# Substitutions in a nanobody modelled against a Streptomyces anti-sigma factor antagonist

The target was an anti-sigma factor antagonist from Streptomyces: MLSSPNEDRAVRISTRQERSALVLTVSGDLDIDSVAPLGLALTAAADDDSGPVVVDLSGVGFADSTTVNVLLQGHTALGDRLRLAAPSPFMRRLIDVIGLGSALPVLPTVDDAIDAVLPS

The starting design was a 124-residue nanobody: QVQLQESGGGLVQAGGSLRLSCAASGRTFDLFGVGWFRQAPGKEREFVATVFLNVGLTVYADFVKGRFTLSRDNAKNMVYLQMNSLKPEDTAVYYCGALALGRGRPPLGLYDYWGQGTQVTVSS

Backbone model:
């Protein structure tokens, strides 16, 4: 089955450990039909032990309010462990307009997010 | 379809207080966020405070510095912004905005619904 434009926007999530952090790399277009894998990955990360959990948003071309809701639920589960990294210009604007950056740290790069020292 | 109506604006002396109200009506079941924004003449609309209803999280812009408190009355579908220690620089039109769960189509403005705004004027 080939779906050329849809395949480029398909959601993929991969995980890796980098130093002390779990990095979730997300790519594709996130909407109500495709956001569930991100939610599941954040829940699984919360069940595992301590350390930062970094969501790498560099591959996310589109997201809507359902993605915001999933990230907020992840914040509830992970607290200060959760950090967002490398948002596209679209994602940066979404985060800024709704005020999500006041609740979640947003850093320019994955390395910055791993190394970030959060206010207590 | 959701309609938002702000009230509670007015003229107040510096150091004074006002309470803004946002009444939501219509199909409010899907709302997960209600927030306040403000716009002074010649400036961009800026974020003030939002409550995310499903997770119970309230966030404030840095300039608020504890002066404003956002609260809600679920039975009345009301969200309130208590504004204390008001300063002349708080003078603006204050807008209520609301977020609903999406249907896979991007909202261009990111907040799905807006009220008409209420004027707050703080005199020195």
């Amino acid at each position: 089955m080939l779906s050329s434009p849809n395949e480029d926007r398909a959601v993929r999530i991969s995980t890796r450990q980098e130093r002390s952090a779990l990095v979730l790399t997300v790519s594709g277009d996130l909407d109500i039909d495709s956001v569930a894998p991100l939610g599941l990955a954040l829940t699984a990360a919360a069940d595992d032990d301590s350390g930062p959990v970094v969501v790498d948003l560099s591959g996310v071309g589109f997201a809507d309010s359902t993605t915001v809701n999933v990230l907020l639920q992840g914040h509830t589960a992970l607290g200060d462990r959760l950090r967002l990294a490398a948002p596209s210009p679209f994602m940066r604007r979404l985060i800024d307009v709704i005020g999500l950056g006041s609740a979640l740290p947003v850093l320019p790069t994955v390395d910055d997010a791993i190394d970030a020292v959060l206010p207590s | 379809q959701v309609q938002l109506q702000e009230s509670g604006g007015g003229l107040v002396q510096a150091g004074g207080s006002l309470r803004l109200s946002c009444a939501a009506s219509g199909r409010t079941f899907d709302l997960f966020g209600v927030g306040w924004f403000r716009q002074a003449p010649g400036k961009e609309r800026e974020f003030v405070a939002t409550v995310f209803l499903n997770v119970g999280l309230t966030v404030y812009a840095d300039f608020v510095k504890g002066r404003f408190t956002l609260s809600r009355d679920n039975a009345k579908n009301m969200v309130y912004l208590q504004m204390n220690s008001l300063k002349p620089e708080d003078t603006a039109v204050y807008y209520c905005g609301a977020l609903a769960l999406g249907r896979g189509r991007p909202p261009l403005g990111l907040y799905d619904y807006w009220g008409q705004g209420t004027q707050v004027t703080v005199s020195s």

Every structure and outcome here was computed, and none was measured. Residues are numbered sequentially along each chain, without an antibody numbering scheme.

The nanobody sat against a largely helical surface. Its CDR1 residue Phe32 and CDR3 residues Ala100 to Gly102 gathered around target Ser65, Thr66 and Asn69, while Phe52 and Val55 of CDR2 covered target Leu72. Binder Leu110, Tyr111 and framework Phe37 met a hydrophobic patch formed by target Leu94, Val97 and Ile98. Each design was made from, and compared with, the best one so far, called the parent sequence.

Design 1. G104Y replaced a CDR3 glycine that grazed target Asp64. Predicted binding was essentially unchanged, and the parent sequence was kept. The tyrosine only brushed target Phe62 and Asp64, so its ring probably found little surface to bury.

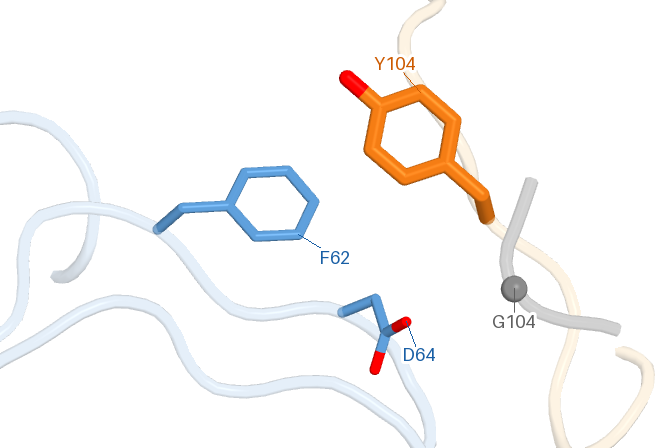
G104Y near target Phe62 and Asp64, with the old binder laid onto the new pose, the old residue in gray, the new one in orange and target residues in blue. The close-ups each come from a single predicted structure, whose polar contacts are dashed; the discussion ignores those that don't recur across predictions.

Design 2. F32L exchanged the CDR1 ring lying against target Ser65 and Asn69 for a smaller, branched side chain. This was computed to be strongly favorable, and the design became the parent sequence. Leucine kept both contacts and added target Val68, while binder Leu99 settled against Ser65. It probably fitted the helix surface more closely than a flat ring could.

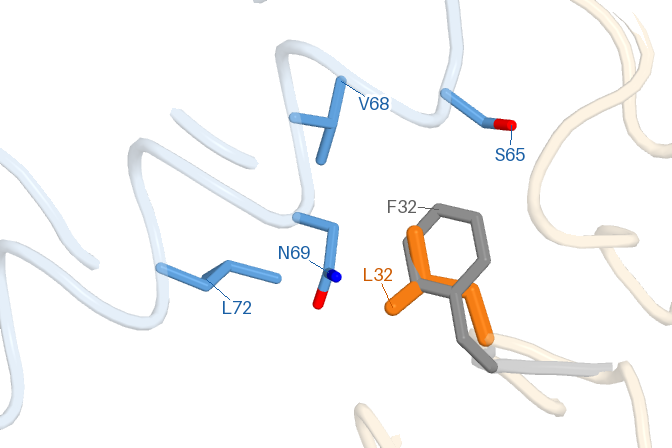
F32L beside target Ser65, Val68, Asn69 and Leu72.

Design 3. L101Y altered a CDR3 residue resting on target Thr66 and Asn69. The design underperformed in silico and was set aside. Tyrosine touched the same two residues, and binder Arg103 gained a contact with target Ile32, so the contacts did not explain the decline.

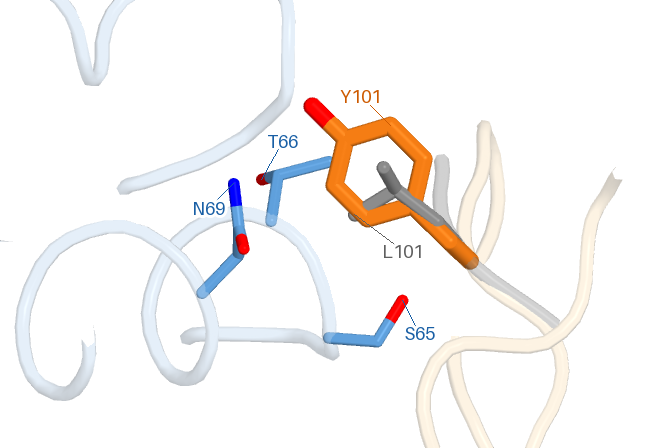
L101Y beside target Ser65, Thr66 and Asn69.

Design 4. N54H replaced the CDR2 amide that hydrogen-bonded to target Asn69. The substitution was expected to reduce affinity and was not kept. Histidine made no stable target contact, although binder Pro107 now reached target Leu94. The bulkier ring apparently could not place a polar atom where the amide had.

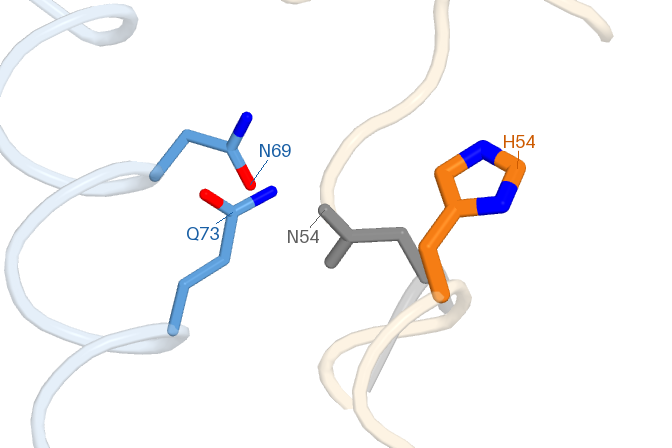
N54H near target Asn69 and Gln73.

Design 5. F52N put a small polar group in place of the CDR2 ring covering target Leu72. This was a far poorer predicted binder, and the parent sequence stood. The complex could no longer be modelled reliably, suggesting that hydrophobic cover over Leu72 helped anchor the whole nanobody.

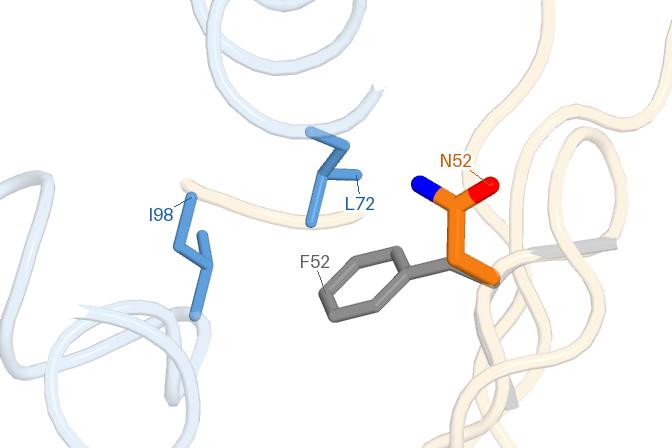
F52N near target Leu72 and Ile98, with the variant laid onto the earlier design's pose.

Design 6. L32V was combined with A100L, L108R and G109D in CDR3. Binder Leu32 had contacted target Ser65, Val68 and Asn69, the Ala100 backbone had bonded to Ser65, Leu108 had rested on Phe90, and Gly109 had skimmed Leu94 and Val97. The set was expected to hurt greatly and was discarded. The nanobody shifted, leaving Val32, Arg108 and Asp109 with only glancing contacts, though Leu100 kept the backbone bond. Shortening residue 32 and bringing charges to a hydrophobic patch were both plausible causes, but neither was tested alone.

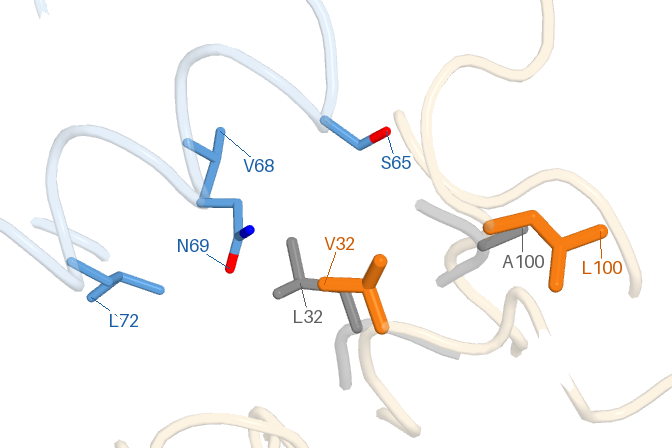
L32V and A100L near target Ser65, Val68, Asn69 and Leu72.

Design 7. N54T and V59L in CDR2 accompanied A100I and G102Y in CDR3. Binder Asn54 had bonded to target Asn69, Val59 had touched Ser102 and Ala103, and the backbones of Ala100 and Gly102 had bonded to Ser65. The combination was computed to be highly unfavorable and was dropped. Thr54 and Ile100 preserved their bonds, but Leu59 retained only Ala103, Tyr102 lost its bond to Ser65, and binder Gly104 lost one to target Asp64. Tyrosine may have distorted a turn suited to glycine, although no substitution could be singled out.

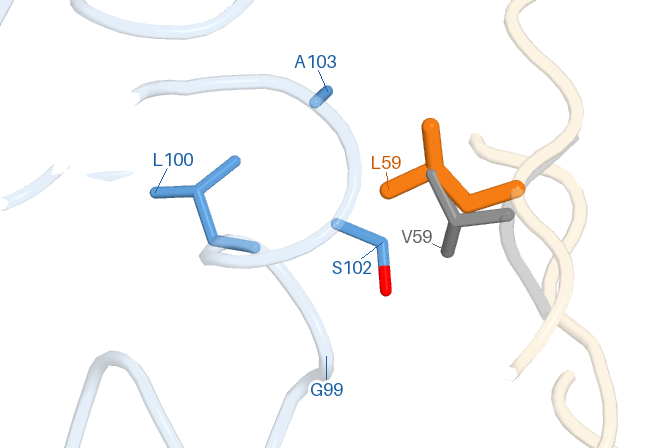
V59L beside target Gly99, Leu100, Ser102 and Ala103.

Design 8. V34I in CDR1 and F52Y in CDR2 were joined by R105G and Y111F in CDR3. Binder Val34 had made no lasting contact, Phe52 had covered target Leu72, Arg105 had grazed Asp64, and Tyr111 had leaned on Ile98. The design outperformed the parent sequence in silico and replaced it. Tyr52 still covered Leu72 and now hydrogen-bonded to the backbone of Ile98. Phe111 stayed on Ile98, Ile34 remained out of contact, and Gly105 brushed target Phe62. Binder Val59 moved from target Ser102 and Ala103 to Gly99. The new hydrogen bond offered a reasonable explanation, but the gain belonged to the group.

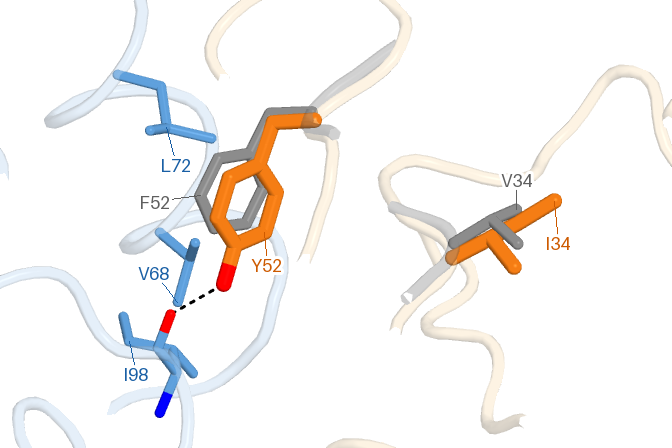
F52Y and V34I, shown with target Val68, Leu72 and Ile98.

Design 9. L32F, Y52R, G102A and L110I were made together. Binder Leu32 had touched target Val68, Asn69 and Leu72, Tyr52 had engaged Leu72 and Ile98, Gly102 had bonded to Ser65, and Leu110 had contacted Asp64 and Leu94. These changes were expected to reduce affinity sharply, and none was kept. No dependable binding orientation emerged. Undoing F32L and removing the ring at 52 were likely contributors, given the earlier single substitutions.

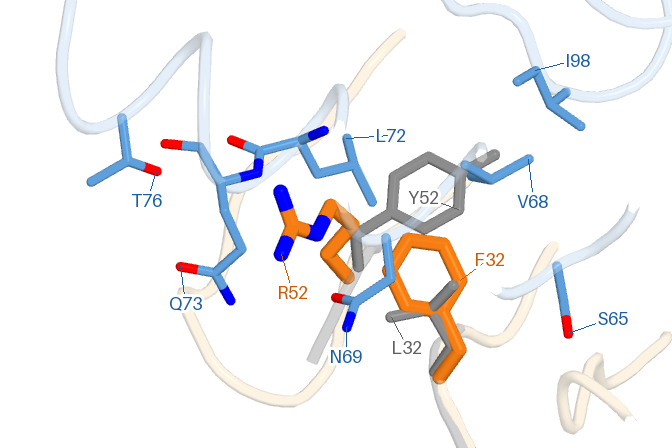
L32F and Y52R near target Val68, Asn69, Leu72 and Ile98, with the variant laid onto the earlier design's pose.

Design 10. V55L lengthened a CDR2 side chain that lay on target Leu72. Though chemically conservative, it gave a much poorer predicted binder and was rejected. Leucine still reached Leu72, and the backbone of binder Tyr60 gained a bond to target Ser102. However, binder Asn54, Leu57 and Val59 lost their contacts with target Asn69, Ala103 and Gly99, respectively. The extra bulk probably pushed CDR2 out of position.

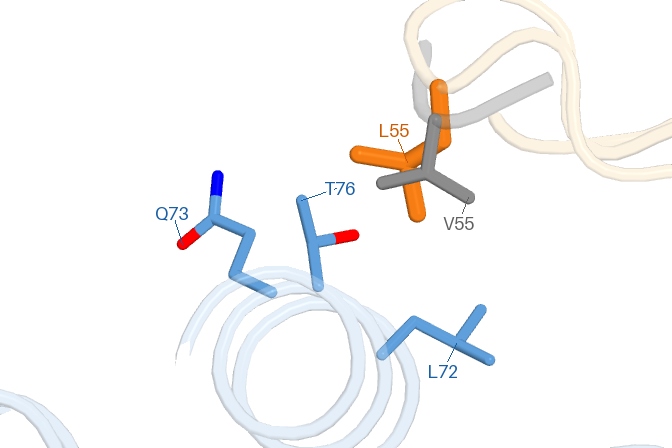
V55L beside target Leu72, Gln73 and Thr76.

Design 11. L101Y returned, now alongside the substitutions of design 8, with the leucine again resting on target Thr66 and Asn69. This time it was expected to enhance affinity, and it entered the parent sequence. Tyrosine kept the same partners, but framework Glu44 formed a salt bridge with target Arg93, the binder Arg103 backbone bonded to Ser65, and binder Pro106 met Phe90. The contrast with design 3 suggested that the ring's value depended on how the surrounding loops sat.

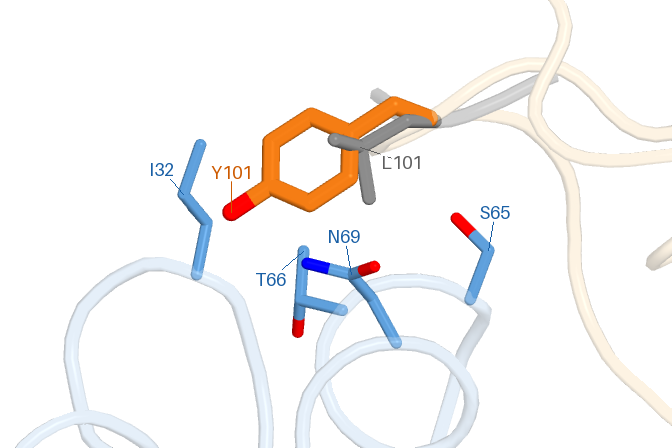
L101Y beside target Ile32, Ser65, Thr66 and Asn69.

Design 12. P107L replaced a CDR3 proline lying against target Arg93 and Val97. The substitution was computed to be unfavorable and was left behind. Leucine contacted target Leu94 instead. Binder Arg103 traded its backbone bond to Ser65 for salt bridges with target Asp31 and Asp33, and the bridge from Glu44 to Arg93 disappeared. Proline's rigidity had probably helped hold the loop in shape.

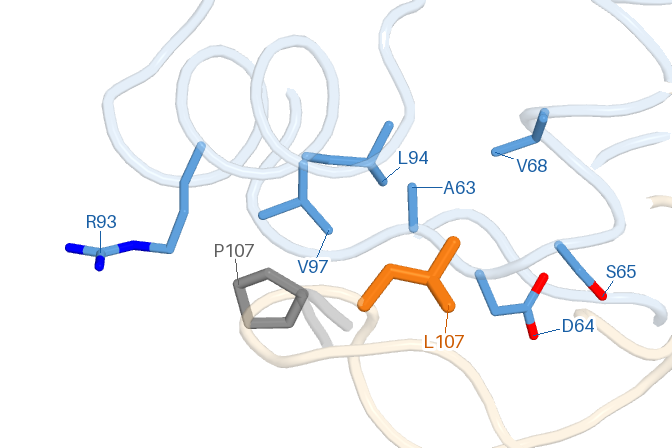
P107L near target Arg93, Leu94 and Val97.

Design 13. L110V shortened a CDR3 side chain touching target Asp64, Ser65 and Leu94. The design performed about equally in silico, so leucine stayed. Valine contacted Leu94 and Val97, while binder Pro107 and Leu108 gave up Val97. Hydrophobic contact seemed to have been redistributed with little net effect.

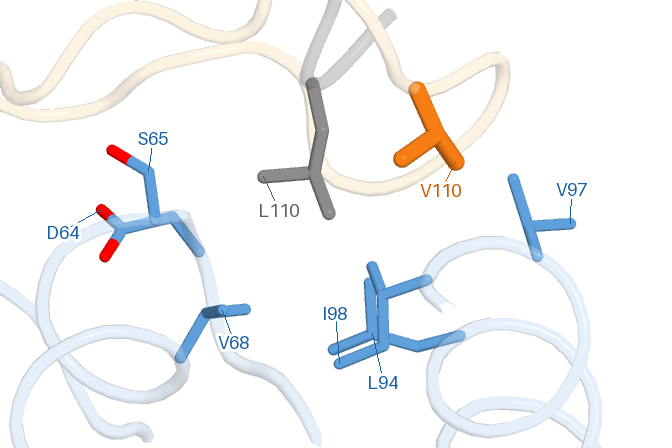
L110V near target Asp64, Ser65, Leu94 and Val97.

Design 14. F29S removed a CDR1 ring that had no persistent target contact. It was expected neither to help nor to hurt, and was not adopted. Serine also stayed clear of the target, which probably accounted for the tolerance, although a few CDR3 contacts were lost.

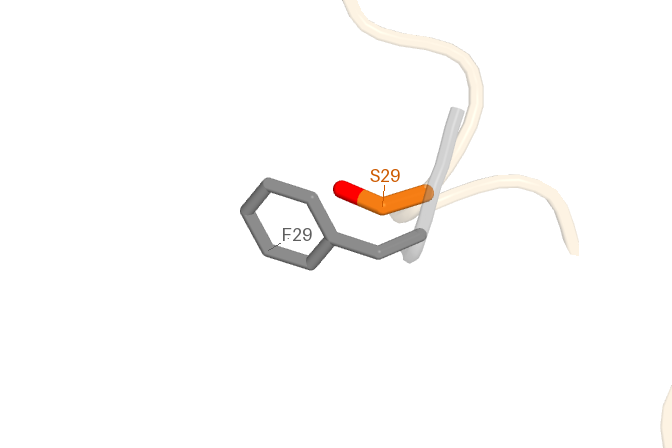
F29S, with no target residue close enough to be drawn.

Design 15. D112G removed a CDR3 carboxylate that made no regular contact with the target. The result was a better predicted binder and became the parent sequence. Glycine made no contact either, but binder Leu32 regained target Ser65, Arg103 added a backbone-to-backbone bond with Ser65, and Pro107 reached Leu94, while Pro106 left Phe90. The benefit was presumably indirect, perhaps through greater freedom at the base of the loop.

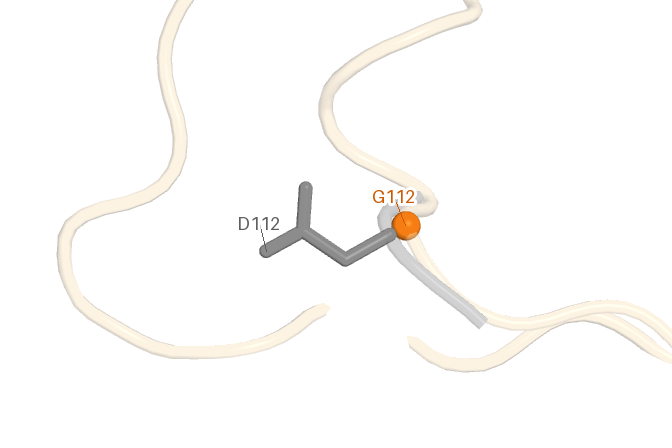
D112G, with no target residue near enough to be shown.

Design 15 was the best overall, carrying F32L, V34I, F52Y, L101Y, R105G, Y111F and D112G. It was a far better predicted binder than the starting design, and its interface was modelled with confidence.

Its sequence was: QVQLQESGGGLVQAGGSLRLSCAASGRTFDLLGIGWFRQAPGKEREFVATVYLNVGLTVYADFVKGRFTLSRDNAKNMVYLQMNSLKPEDTAVYYCGALAYGRGGPPLGLFGYWGQGTQVTVSS

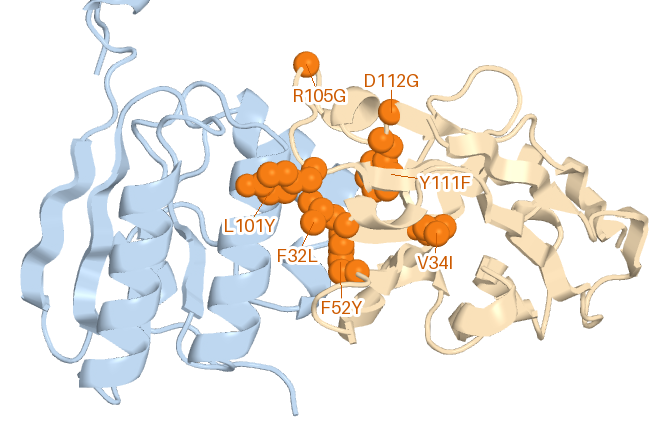
The final complex, with the target in pale blue, the binder in pale orange and side chains that differ from the start as orange spheres.

The predictions favored a binder that gripped three neighboring parts of this target. Around target Ser65, Thr66 and Asn69, they favored leucine over phenylalanine at binder position 32, a small hydrogen-bonding side chain such as asparagine at 54, and a CDR3 backbone free to bond with Ser65. Tyrosine at 101 helped only in the later background. Over target Leu72, they favored an aromatic ring at 52, with tyrosine also reaching the Ile98 backbone, and a compact valine at 55. Along target Phe90, Leu94 and Val97, the best model placed proline at 107 and hydrophobic side chains at 37, 108, 110 and 111, with Glu44 pairing with target Arg93 at the edge. Glycine was preferred to aspartate at 112.

The predictions argued against a small polar residue at 52, histidine at 54, extra bulk at 55 and loss of the proline at 107. Charges at 108 and 109 and replacements for Gly102 also warranted caution, although they appeared only in combination with other substitutions.